User: The target is DNA-entry nuclease from Bacillales.

Target sequence: MNKKITYVLLFILLFSILYYNKDPFLAVLRNVNGQPTVTLSVPSERFPETAAHIKSAIRHGEPDICTIDRKGAEENRKHSLKGVPTKKGFDRDEFPMAMCAEGGQGADIEYISPSDNRGAGSWIANQLEKYKDGTKVKIVVE

Starting nanobody, numbered sequentially along its chain: QVQLVESGGGLVQPGRSLRLSCAASGYTSGIRKAAWYRQAPGKQRELVASIYSRDYTNYADSVKGRFTISRDNGKNTVYLQMNSLKPEDTAVYYCNVPGTDYWGQGTQVTVSS

A model of the two together, with the target as the first chain:
């Protein structure tokens, strides 16, 4: 067989093998996005109103997975709070959170005390600070 | 009033494909998140696929790799492409906006030889 033809056929075969196998390899590298890799346990003794809201929202059908999406948070907050009036002496707590891809339109809104809401929000942000956008976090209440 | 209408169900042979559509009306800013659920006779309603902001998606393990959720942001329509259908996929399929009571009436999918 001509050497030039042999090299062309081997190159085509190798390229085909790489092409057909690239998707399974990329899927393995990406598979962490299909399941939560992190669990966040919200302390109910420290943030009782936030914890109660999380439990209630999940019981009523909101997802307990947060795909971190800080870039989408401002837009999500606009949609989650649309048509929900402020209430004197309270914050409007969102679940799923605005920083989660699962938040925004249709999020569960609860009026809770500012101290609980802002304390929990700050604590959660600190716990998740080390994780990049796209990280899937399981939300539980302890 | 928000209204969701499913379409595209039917009777198909195993190994075939169907594409379900969910058309929404009454949303002023469009659908930004959506989910497909299914309920087989005698079973609980189960999540099949969901799509969230910026096109983040989740799939039930039983459909991963076979089903694809997508949406047309400009037209308030969500799709479920169902490939390699199995008899176990037989159910009524419902469209939902997660976290709300907005549900469609459902569309029957039957996979049988």
């Amino acid at each position: 067989m001509n050497k030039k033809i042999t090299y062309v056929l081997l190159f085509i075969l190798l390229f085909s093998i790489l092409y057909y196998n690239k998707d399974p390899f990329l899927a393995v590298l990406r598979n962490v996005n299909g399941q939560p890799t992190v669990t966040l346990s919200v302390p109910s003794e420290r943030f009782p109103e936030t914890a109660a809201h999380i439990k209630s929202a999940i019981r009523h059908g909101e997802p307990d997975i947060c795909t971190i999406d800080r870039k989408g948070a401002e837009e999500n907050r606009k949609h989650s709070l649309k048509g929900v009036p402020t209430k004197k002496g309270f914050d409007r707590d969102e679940f799923p959170m605005a920083m989660c891809a699962e938040g925004g339109q249709g999020a569960d809104i609860e009026y809770i005390s500012p101290s609980d809401n802002r304390g929990a929000g700050s604590w959660i942000a600190n716990q998740l600070e080390k994780y990049k956008d796209g990280t899937k976090v399981k939300i539980v209440v302890e | 009033q928000v209204q969701l209408v499913e379409s595209g169900g039917g009777l198909v042979q195993p190994g075939r494909s169907l594409r379900l559509s969910c058309a929404a009306s009454g949303y002023t800013s469009g659908i930004r998140k959506a989910a497909w659920y299914r309920q087989a006779p005698g079973k609980q309603r189960e999540l099949v696929a969901s799509i969230y902001s910026r096109d983040y998606t989740n799939y039930a393990d039983s459909v991963k790799g076979r089903f694809t959720i997508s949406r047309d942001n400009g037209k308030n329509t969500v799709y479920l492409q169902m490939n390699s259908l199995k008899p176990e996929d037989t159910a009524v399929y419902y469209c939902n906006v997660p976290g709300t009571d907005y549900w469609g009436q459902g569309t029957q999918v039957t996979v049988s030889s």

Model: The structures and binding effects discussed here are all computed predictions, not measurements.

User: What does p.Lys33Ile do to the nanobody?

Model: Lys33, in CDR1, forms a salt bridge with target Glu62, hydrogen bonds to the backbone of Glu102 and Gln105, and rests against Gln105 and Gly106. With isoleucine, predicted affinity decreases, so the starting design remains the incumbent. No reliable pose emerges; a branched hydrophobic side chain may fit poorly beside this polar loop.

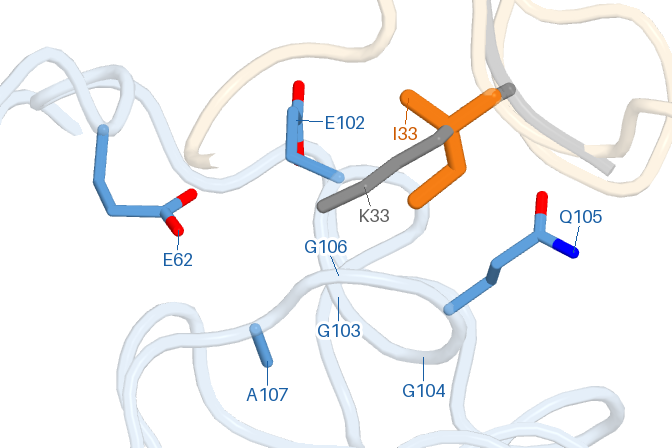
The p.Lys33Ile change is overlaid on the earlier pose, with the old side chain gray, the new one orange, and target residues, including Glu62, Glu102 and Gln105, blue. Here and below, any dashes link polar atoms that lie close in one sampled model; the text follows the consensus of the predictions, so the two can differ.

User: And p.Lys33Tyr?

Model: This replaces the same lysine, with its links to target Glu62 and the Glu102 loop. Computed binding goes down, and the incumbent stands. The mutant cannot be placed with confidence, perhaps because the site does not accommodate a rigid, bulky ring.

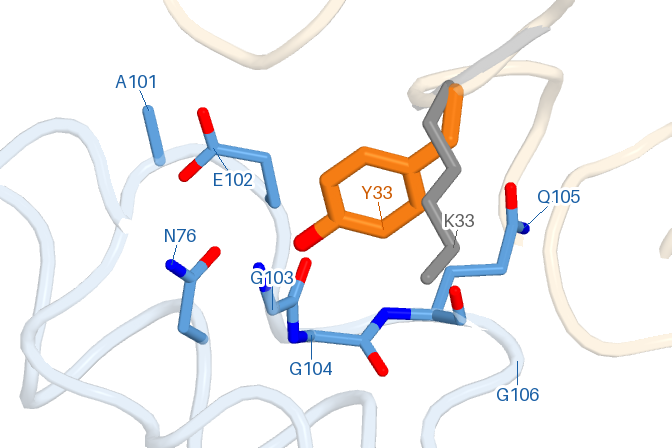
The p.Lys33Tyr change is overlaid on the earlier pose near target Asn76, Glu102 and Gln105.

User: How does p.Thr28Gln fare?

Model: Thr28, also in CDR1, hydrogen bonds to target Lys82. The change is predicted to be neutral and is not kept. Glutamine finds no lasting partner, which suggests that the original bond contributes little.

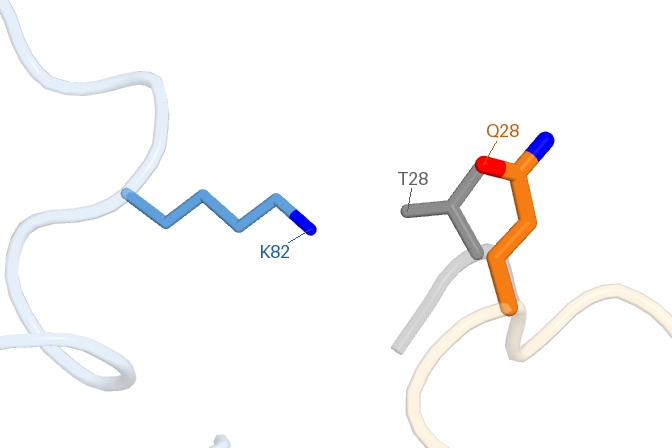
The p.Thr28Gln change appears with target Lys82.

User: What about p.Arg32Val/p.Arg54Leu?

Model: Arg32 in CDR1 forms a salt bridge with target Glu75 and has hydrogen bonds and packing contacts with His79 and Gln105. Arg54 in CDR2 pairs with target Asp69. The calculation disfavors this mutant, and it is dropped. Its pose is uncertain. Removing two positive charges that face acidic residues is a likely cause, though the effects cannot be separated.

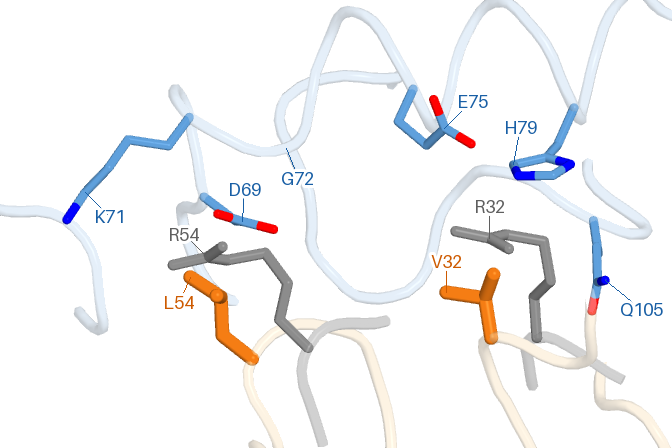
The p.Arg32Val/p.Arg54Leu changes appear with target Asp69, Glu75, His79 and Gln105.

User: What happens with p.Arg54Tyr alone?

Model: Arg54 supplies the salt bridge to target Asp69. The modelled interface deteriorates, so arginine stays. No dependable pose is found, plausibly because a neutral ring cannot complement the aspartate's charge.

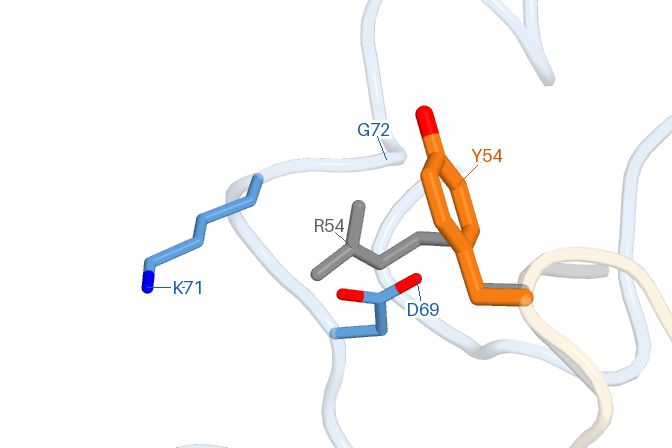
The p.Arg54Tyr change is overlaid on the earlier pose near target Asp69, Lys71 and Gly72.

User: And p.Tyr52Ser?

Model: Tyr52, in CDR2, lies against target Ala101 and Glu102. Serine is predicted to be deleterious, leaving the incumbent in place. The mutant has no well-defined pose. Serine retains a hydroxyl but is probably too small to cover the surface that the ring covers.

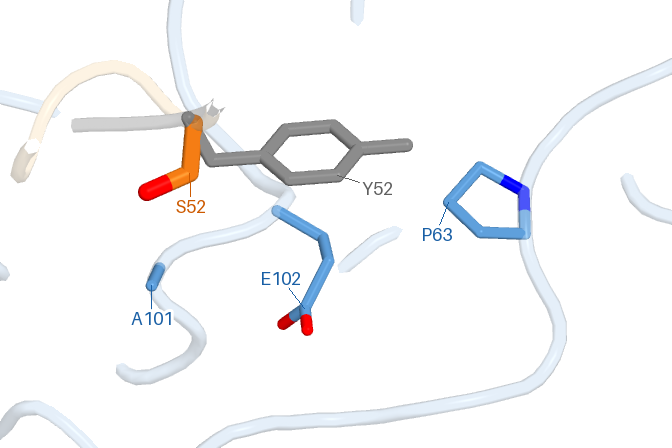
The p.Tyr52Ser change is overlaid on the earlier pose near target Pro63, Ala101 and Glu102.

User: What does p.Arg54Asn do?

Model: It replaces the arginine paired with target Asp69. Predicted affinity decreases, and the change is discarded. The pose is again unresolved. Asparagine can donate hydrogen bonds, but it is short and uncharged, so polarity alone seems insufficient.

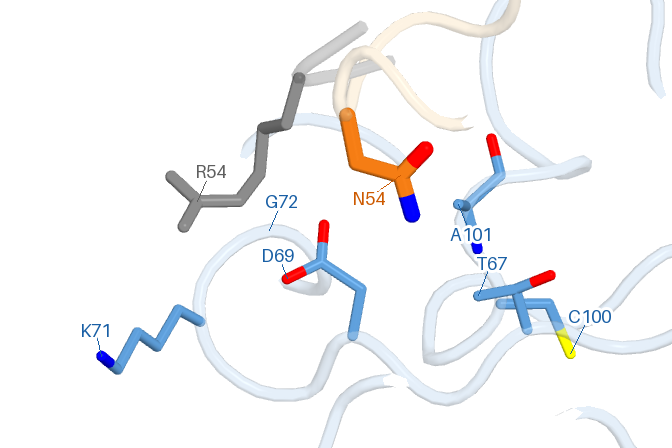
The p.Arg54Asn change is overlaid on the earlier pose near target Thr67, Asp69 and Lys71.

User: How about p.Ser53Pro?

Model: Ser53, in CDR2, hydrogen bonds to the backbone of target Ala101 through both its own backbone and its side chain. Computed binding goes up sharply, and this mutant becomes the incumbent. Proline only grazes Ala101, while nanobody Arg32 and Lys33 lose their packing against target Gln105 and Gly106, respectively. The contacts do not explain the gain. Because proline restricts backbone rotation, it may hold CDR2 in a shape that presents Tyr52 and Arg54 well.

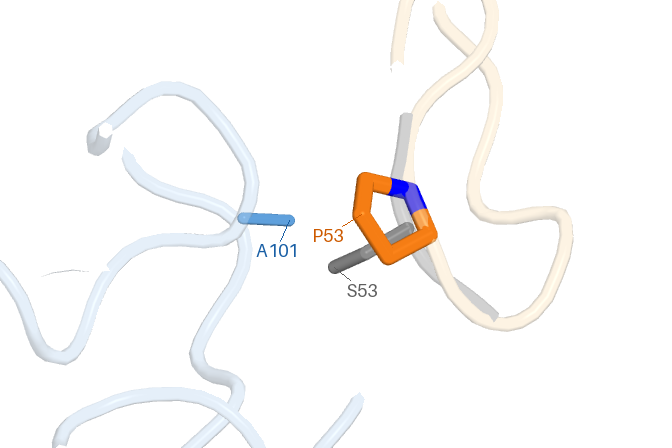
The p.Ser53Pro change appears beside target Ala101, with the old nanobody overlaid on the new pose.

User: With Pro53 in place, what does p.Gly99Asn do?

Model: Gly99, in CDR3, makes only glancing contact with target Gln105 and Gly106. The change is disfavored by the calculation, so glycine stays. Asparagine hydrogen bonds to target Glu62 and rests on Gly106, but nanobody Lys33 loses its packing against Gln105, as does Arg54 against Asp69. Making room for a side chain may cost more than the new contacts return.

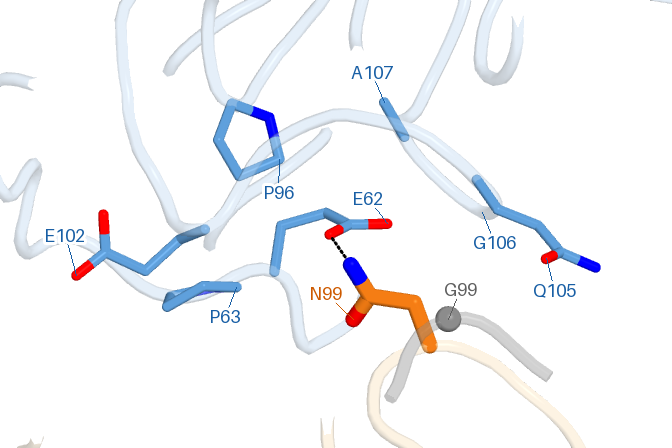
The p.Gly99Asn change appears with target Glu62, Gln105 and Gly106.

User: And p.Tyr52Trp/p.Asn58Arg?

Model: In the incumbent's CDR2, Tyr52 covers target Ala101 and Glu102, and Asn58 hydrogen bonds to target Glu102 and Lys136. Predicted affinity decreases greatly, and neither change is kept. No trustworthy pose results. The larger side chains could crowd the interface, and arginine could repel Lys136, but neither change can be singled out.

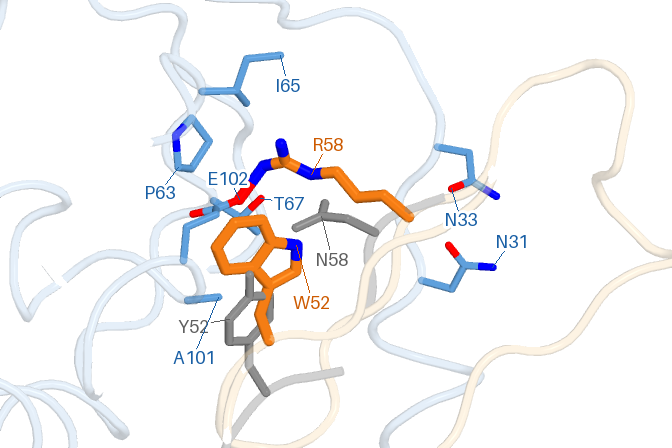
The p.Tyr52Trp/p.Asn58Arg changes appear with target Ile65, Thr67, Ala101 and Glu102.

User: What about p.Tyr56Thr?

Model: Tyr56, in CDR2, sits across target Thr67, Asp69, Ala101 and Gly134. The modelled interface deteriorates severely, so tyrosine stays. The mutant's placement is uncertain; threonine probably lacks the reach and flat surface needed to span this patch.

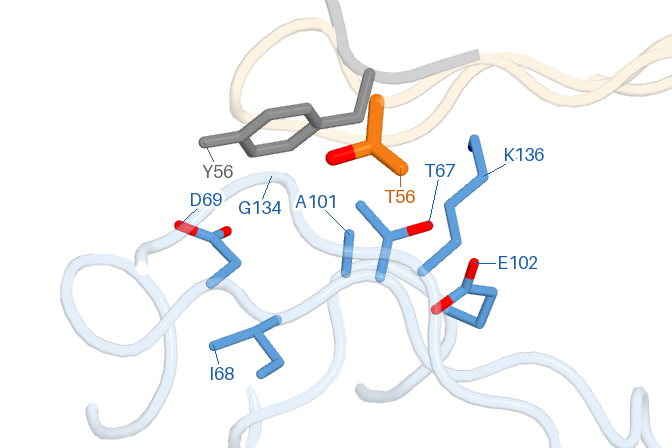
The p.Tyr56Thr change is overlaid on the earlier pose near target Thr67, Asp69, Ala101 and Gly134.

User: How does p.Arg32Ala/p.Gly99Gln fare?

Model: Arg32 lies along target Glu75 and His79, forming a salt bridge with the former, while Gly99 brushes target Gln105 and Gly106. The pair is predicted to be strongly deleterious and is dropped. There is no reliable pose to inspect. Lost arginine contacts, added bulk in CDR3, or both could be responsible.

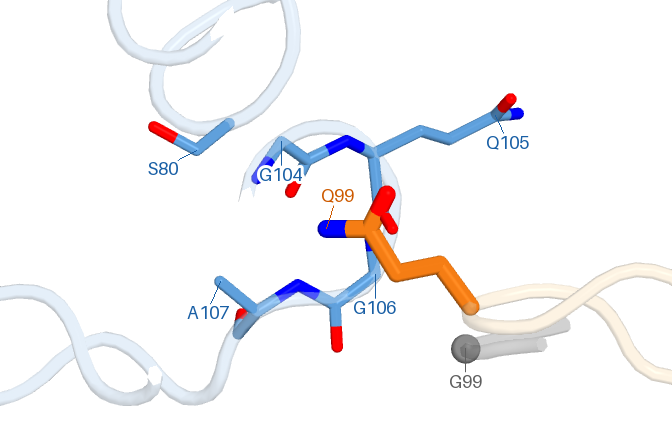
The p.Gly99Gln change is overlaid on the earlier pose near target Ser80, Gln105 and Gly106.

User: What happens with p.Pro98Val?

Model: Pro98, in CDR3, scarcely reaches target Gln105. Predicted affinity increases, and Val98 joins Pro53 in the incumbent. Valine's contact with Gln105 is just as light. Nanobody Lys33, however, gives up Gln105 and gains hydrogen bonds to target Asn76 and the Ala101 backbone, while Arg32 loses its packing against target His79. The benefit may be indirect, with a freer CDR3 letting the loops settle differently.

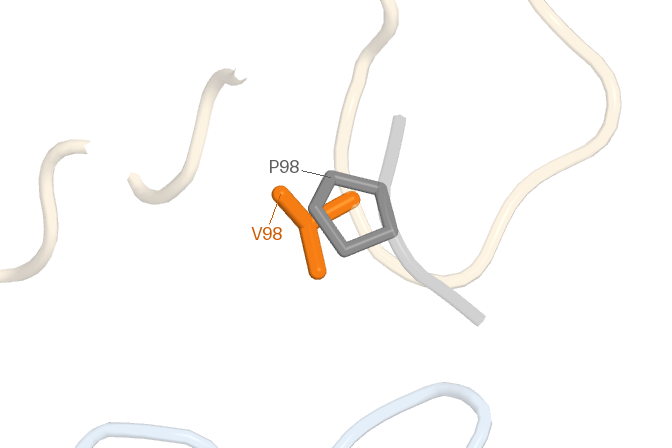
The p.Pro98Val change appears with no target residue close enough to be drawn.

User: And p.Ser29Gly/p.Lys33Ser?

Model: In CDR1, Ser29 has no persistent target contact, while Lys33 now hydrogen bonds to target Asn76 and the backbone of Ala101 and Gly103. The calculation favors this mutant, which becomes the incumbent. Neither new residue contacts the target steadily, but nanobody Arg32 gains a hydrogen bond to Asn76 and rests against His79 again. Smaller neighbors may let the arginine settle there. Neither change can take the credit alone, though lysine appears dispensable in this background.

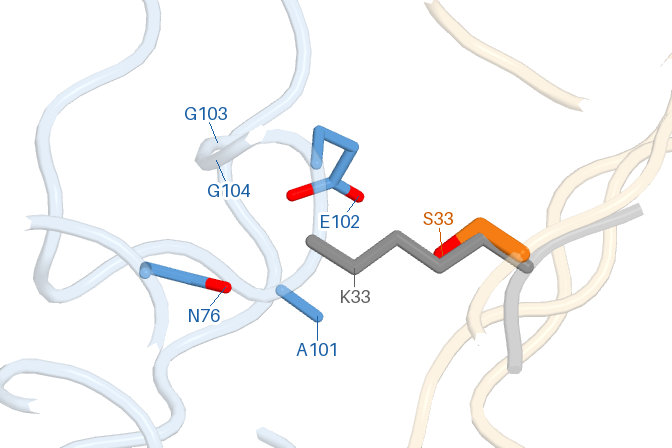
The p.Lys33Ser change appears with target Asn76, Ala101 and Gly103.

User: What does p.Tyr56Phe do?

Model: Tyr56 still covers target Thr67, Asp69, Ala101 and Gly134. Computed binding goes down, and the incumbent stands. Phenylalanine touches the same residues, so the contacts leave the loss unexplained. The hydroxyl may suit this partly polar patch even without an identified hydrogen bond.

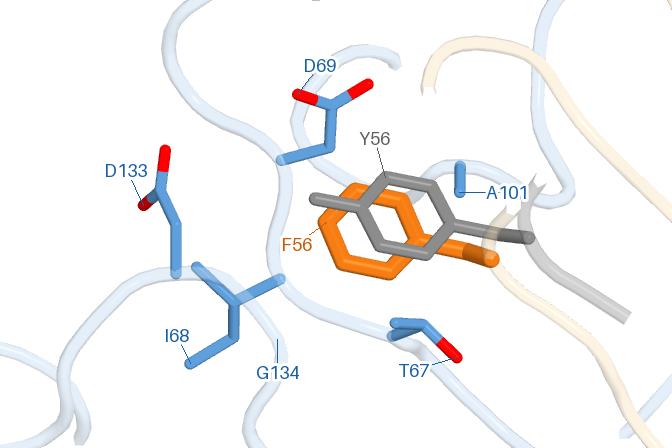
The p.Tyr56Phe change appears with target Thr67, Asp69, Ala101 and Gly134.

User: How about p.Arg54Thr/p.Val98Ile?

Model: Arg54 lies against target Asp69 and forms a salt bridge with it, while Val98 skims target Gln105. The mutant is heavily disfavored by the calculation and is not kept. Its pose is unresolved. Losing the salt bridge is a plausible cause, given the other Arg54 replacements, but isoleucine may also contribute.

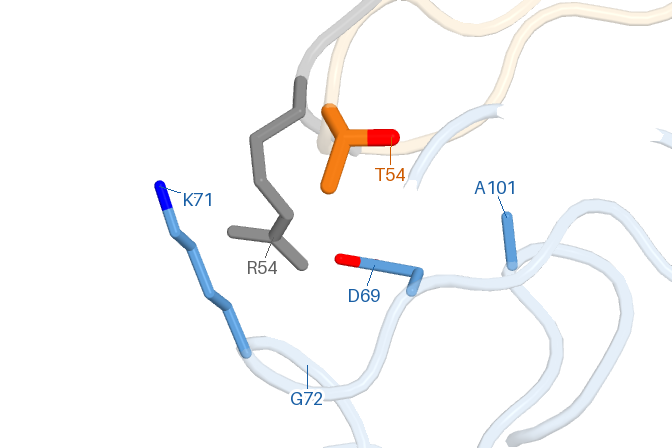
The p.Arg54Thr change is overlaid on the earlier pose near target Asp69, Lys71 and Gly72.

User: And p.Tyr56Val?

Model: This replaces the ring spanning target Thr67, Asp69, Ala101 and Gly134. Predicted affinity decreases steeply, so tyrosine stays. The nanobody adopts a different pose, with valine against target Lys87 and Tyr111. A small hydrophobic side chain seems unable to maintain the original arrangement.

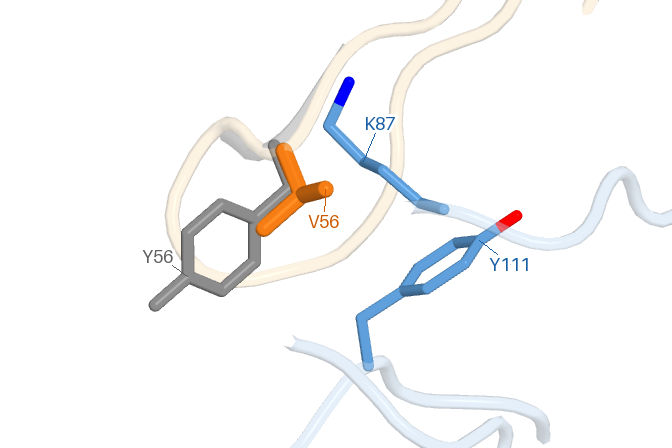
The p.Tyr56Val change appears with target Lys87 and Tyr111, the old nanobody overlaid on the new pose.

User: What about p.Tyr56Asn?

Model: The same tyrosine, on the target patch around Thr67 and Ala101, becomes a short amide. The modelled interface deteriorates greatly, and the incumbent is unchanged. This pose also shifts, bringing asparagine against target Lys87 and Tyr111. Polarity without the ring apparently does not hold the original site.

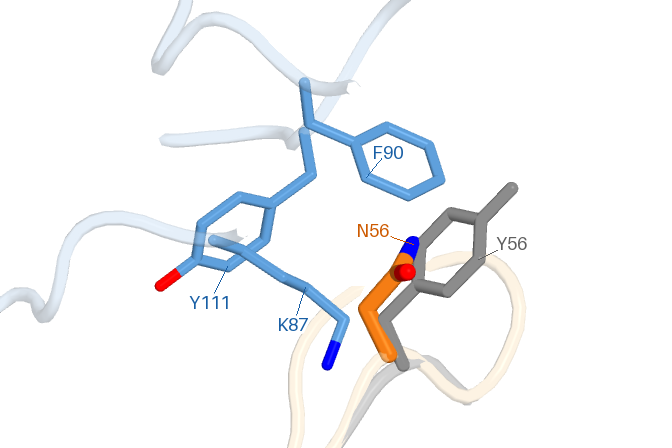
The p.Tyr56Asn change appears with target Lys87, Phe90 and Tyr111, the old nanobody overlaid on the new pose.

User: Which design is best overall?

Model: It is the incumbent carrying p.Ser29Gly/p.Lys33Ser/p.Ser53Pro/p.Pro98Val. Its predicted affinity is far above that of the starting design, and its interface is modelled with confidence.

Final sequence: QVQLVESGGGLVQPGRSLRLSCAASGYTGGIRSAAWYRQAPGKQRELVASIYPRDYTNYADSVKGRFTISRDNGKNTVYLQMNSLKPEDTAVYYCNVVGTDYWGQGTQVTVSS

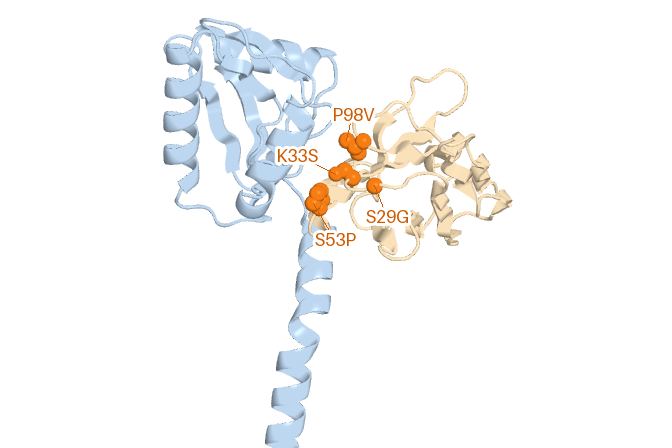
The whole final complex shows the target in pale blue and the nanobody in pale orange, with side chains that differ from the start as orange spheres.

User: What does this target want from a binder?

Model: The predictions favor an interface carried mainly by CDR2. Position 52 suits a tyrosine over target Ala101 and Glu102, and position 54 a long, positively charged arginine facing target Asp69. Position 56 prefers tyrosine, with both ring and hydroxyl, across target Thr67, Asp69, Ala101 and Gly134. Nanobody Asn58 offers an amide for hydrogen bonds to target Glu102 and Lys136, and the Thr57 backbone also bonds to that lysine. From CDR1, Arg32 reaches target Asn76 and His79, though no mutant tests it alone.

Around these contacts, the calculation favors residues that hardly touch the target and may shape the loops: proline at 53, valine at 98, and glycine at 29 together with serine at 33. It disfavors uncharged replacements for Arg54, shrinking either CDR2 tyrosine at the interface, isoleucine or tyrosine at 33, and an amide side chain in place of Gly99.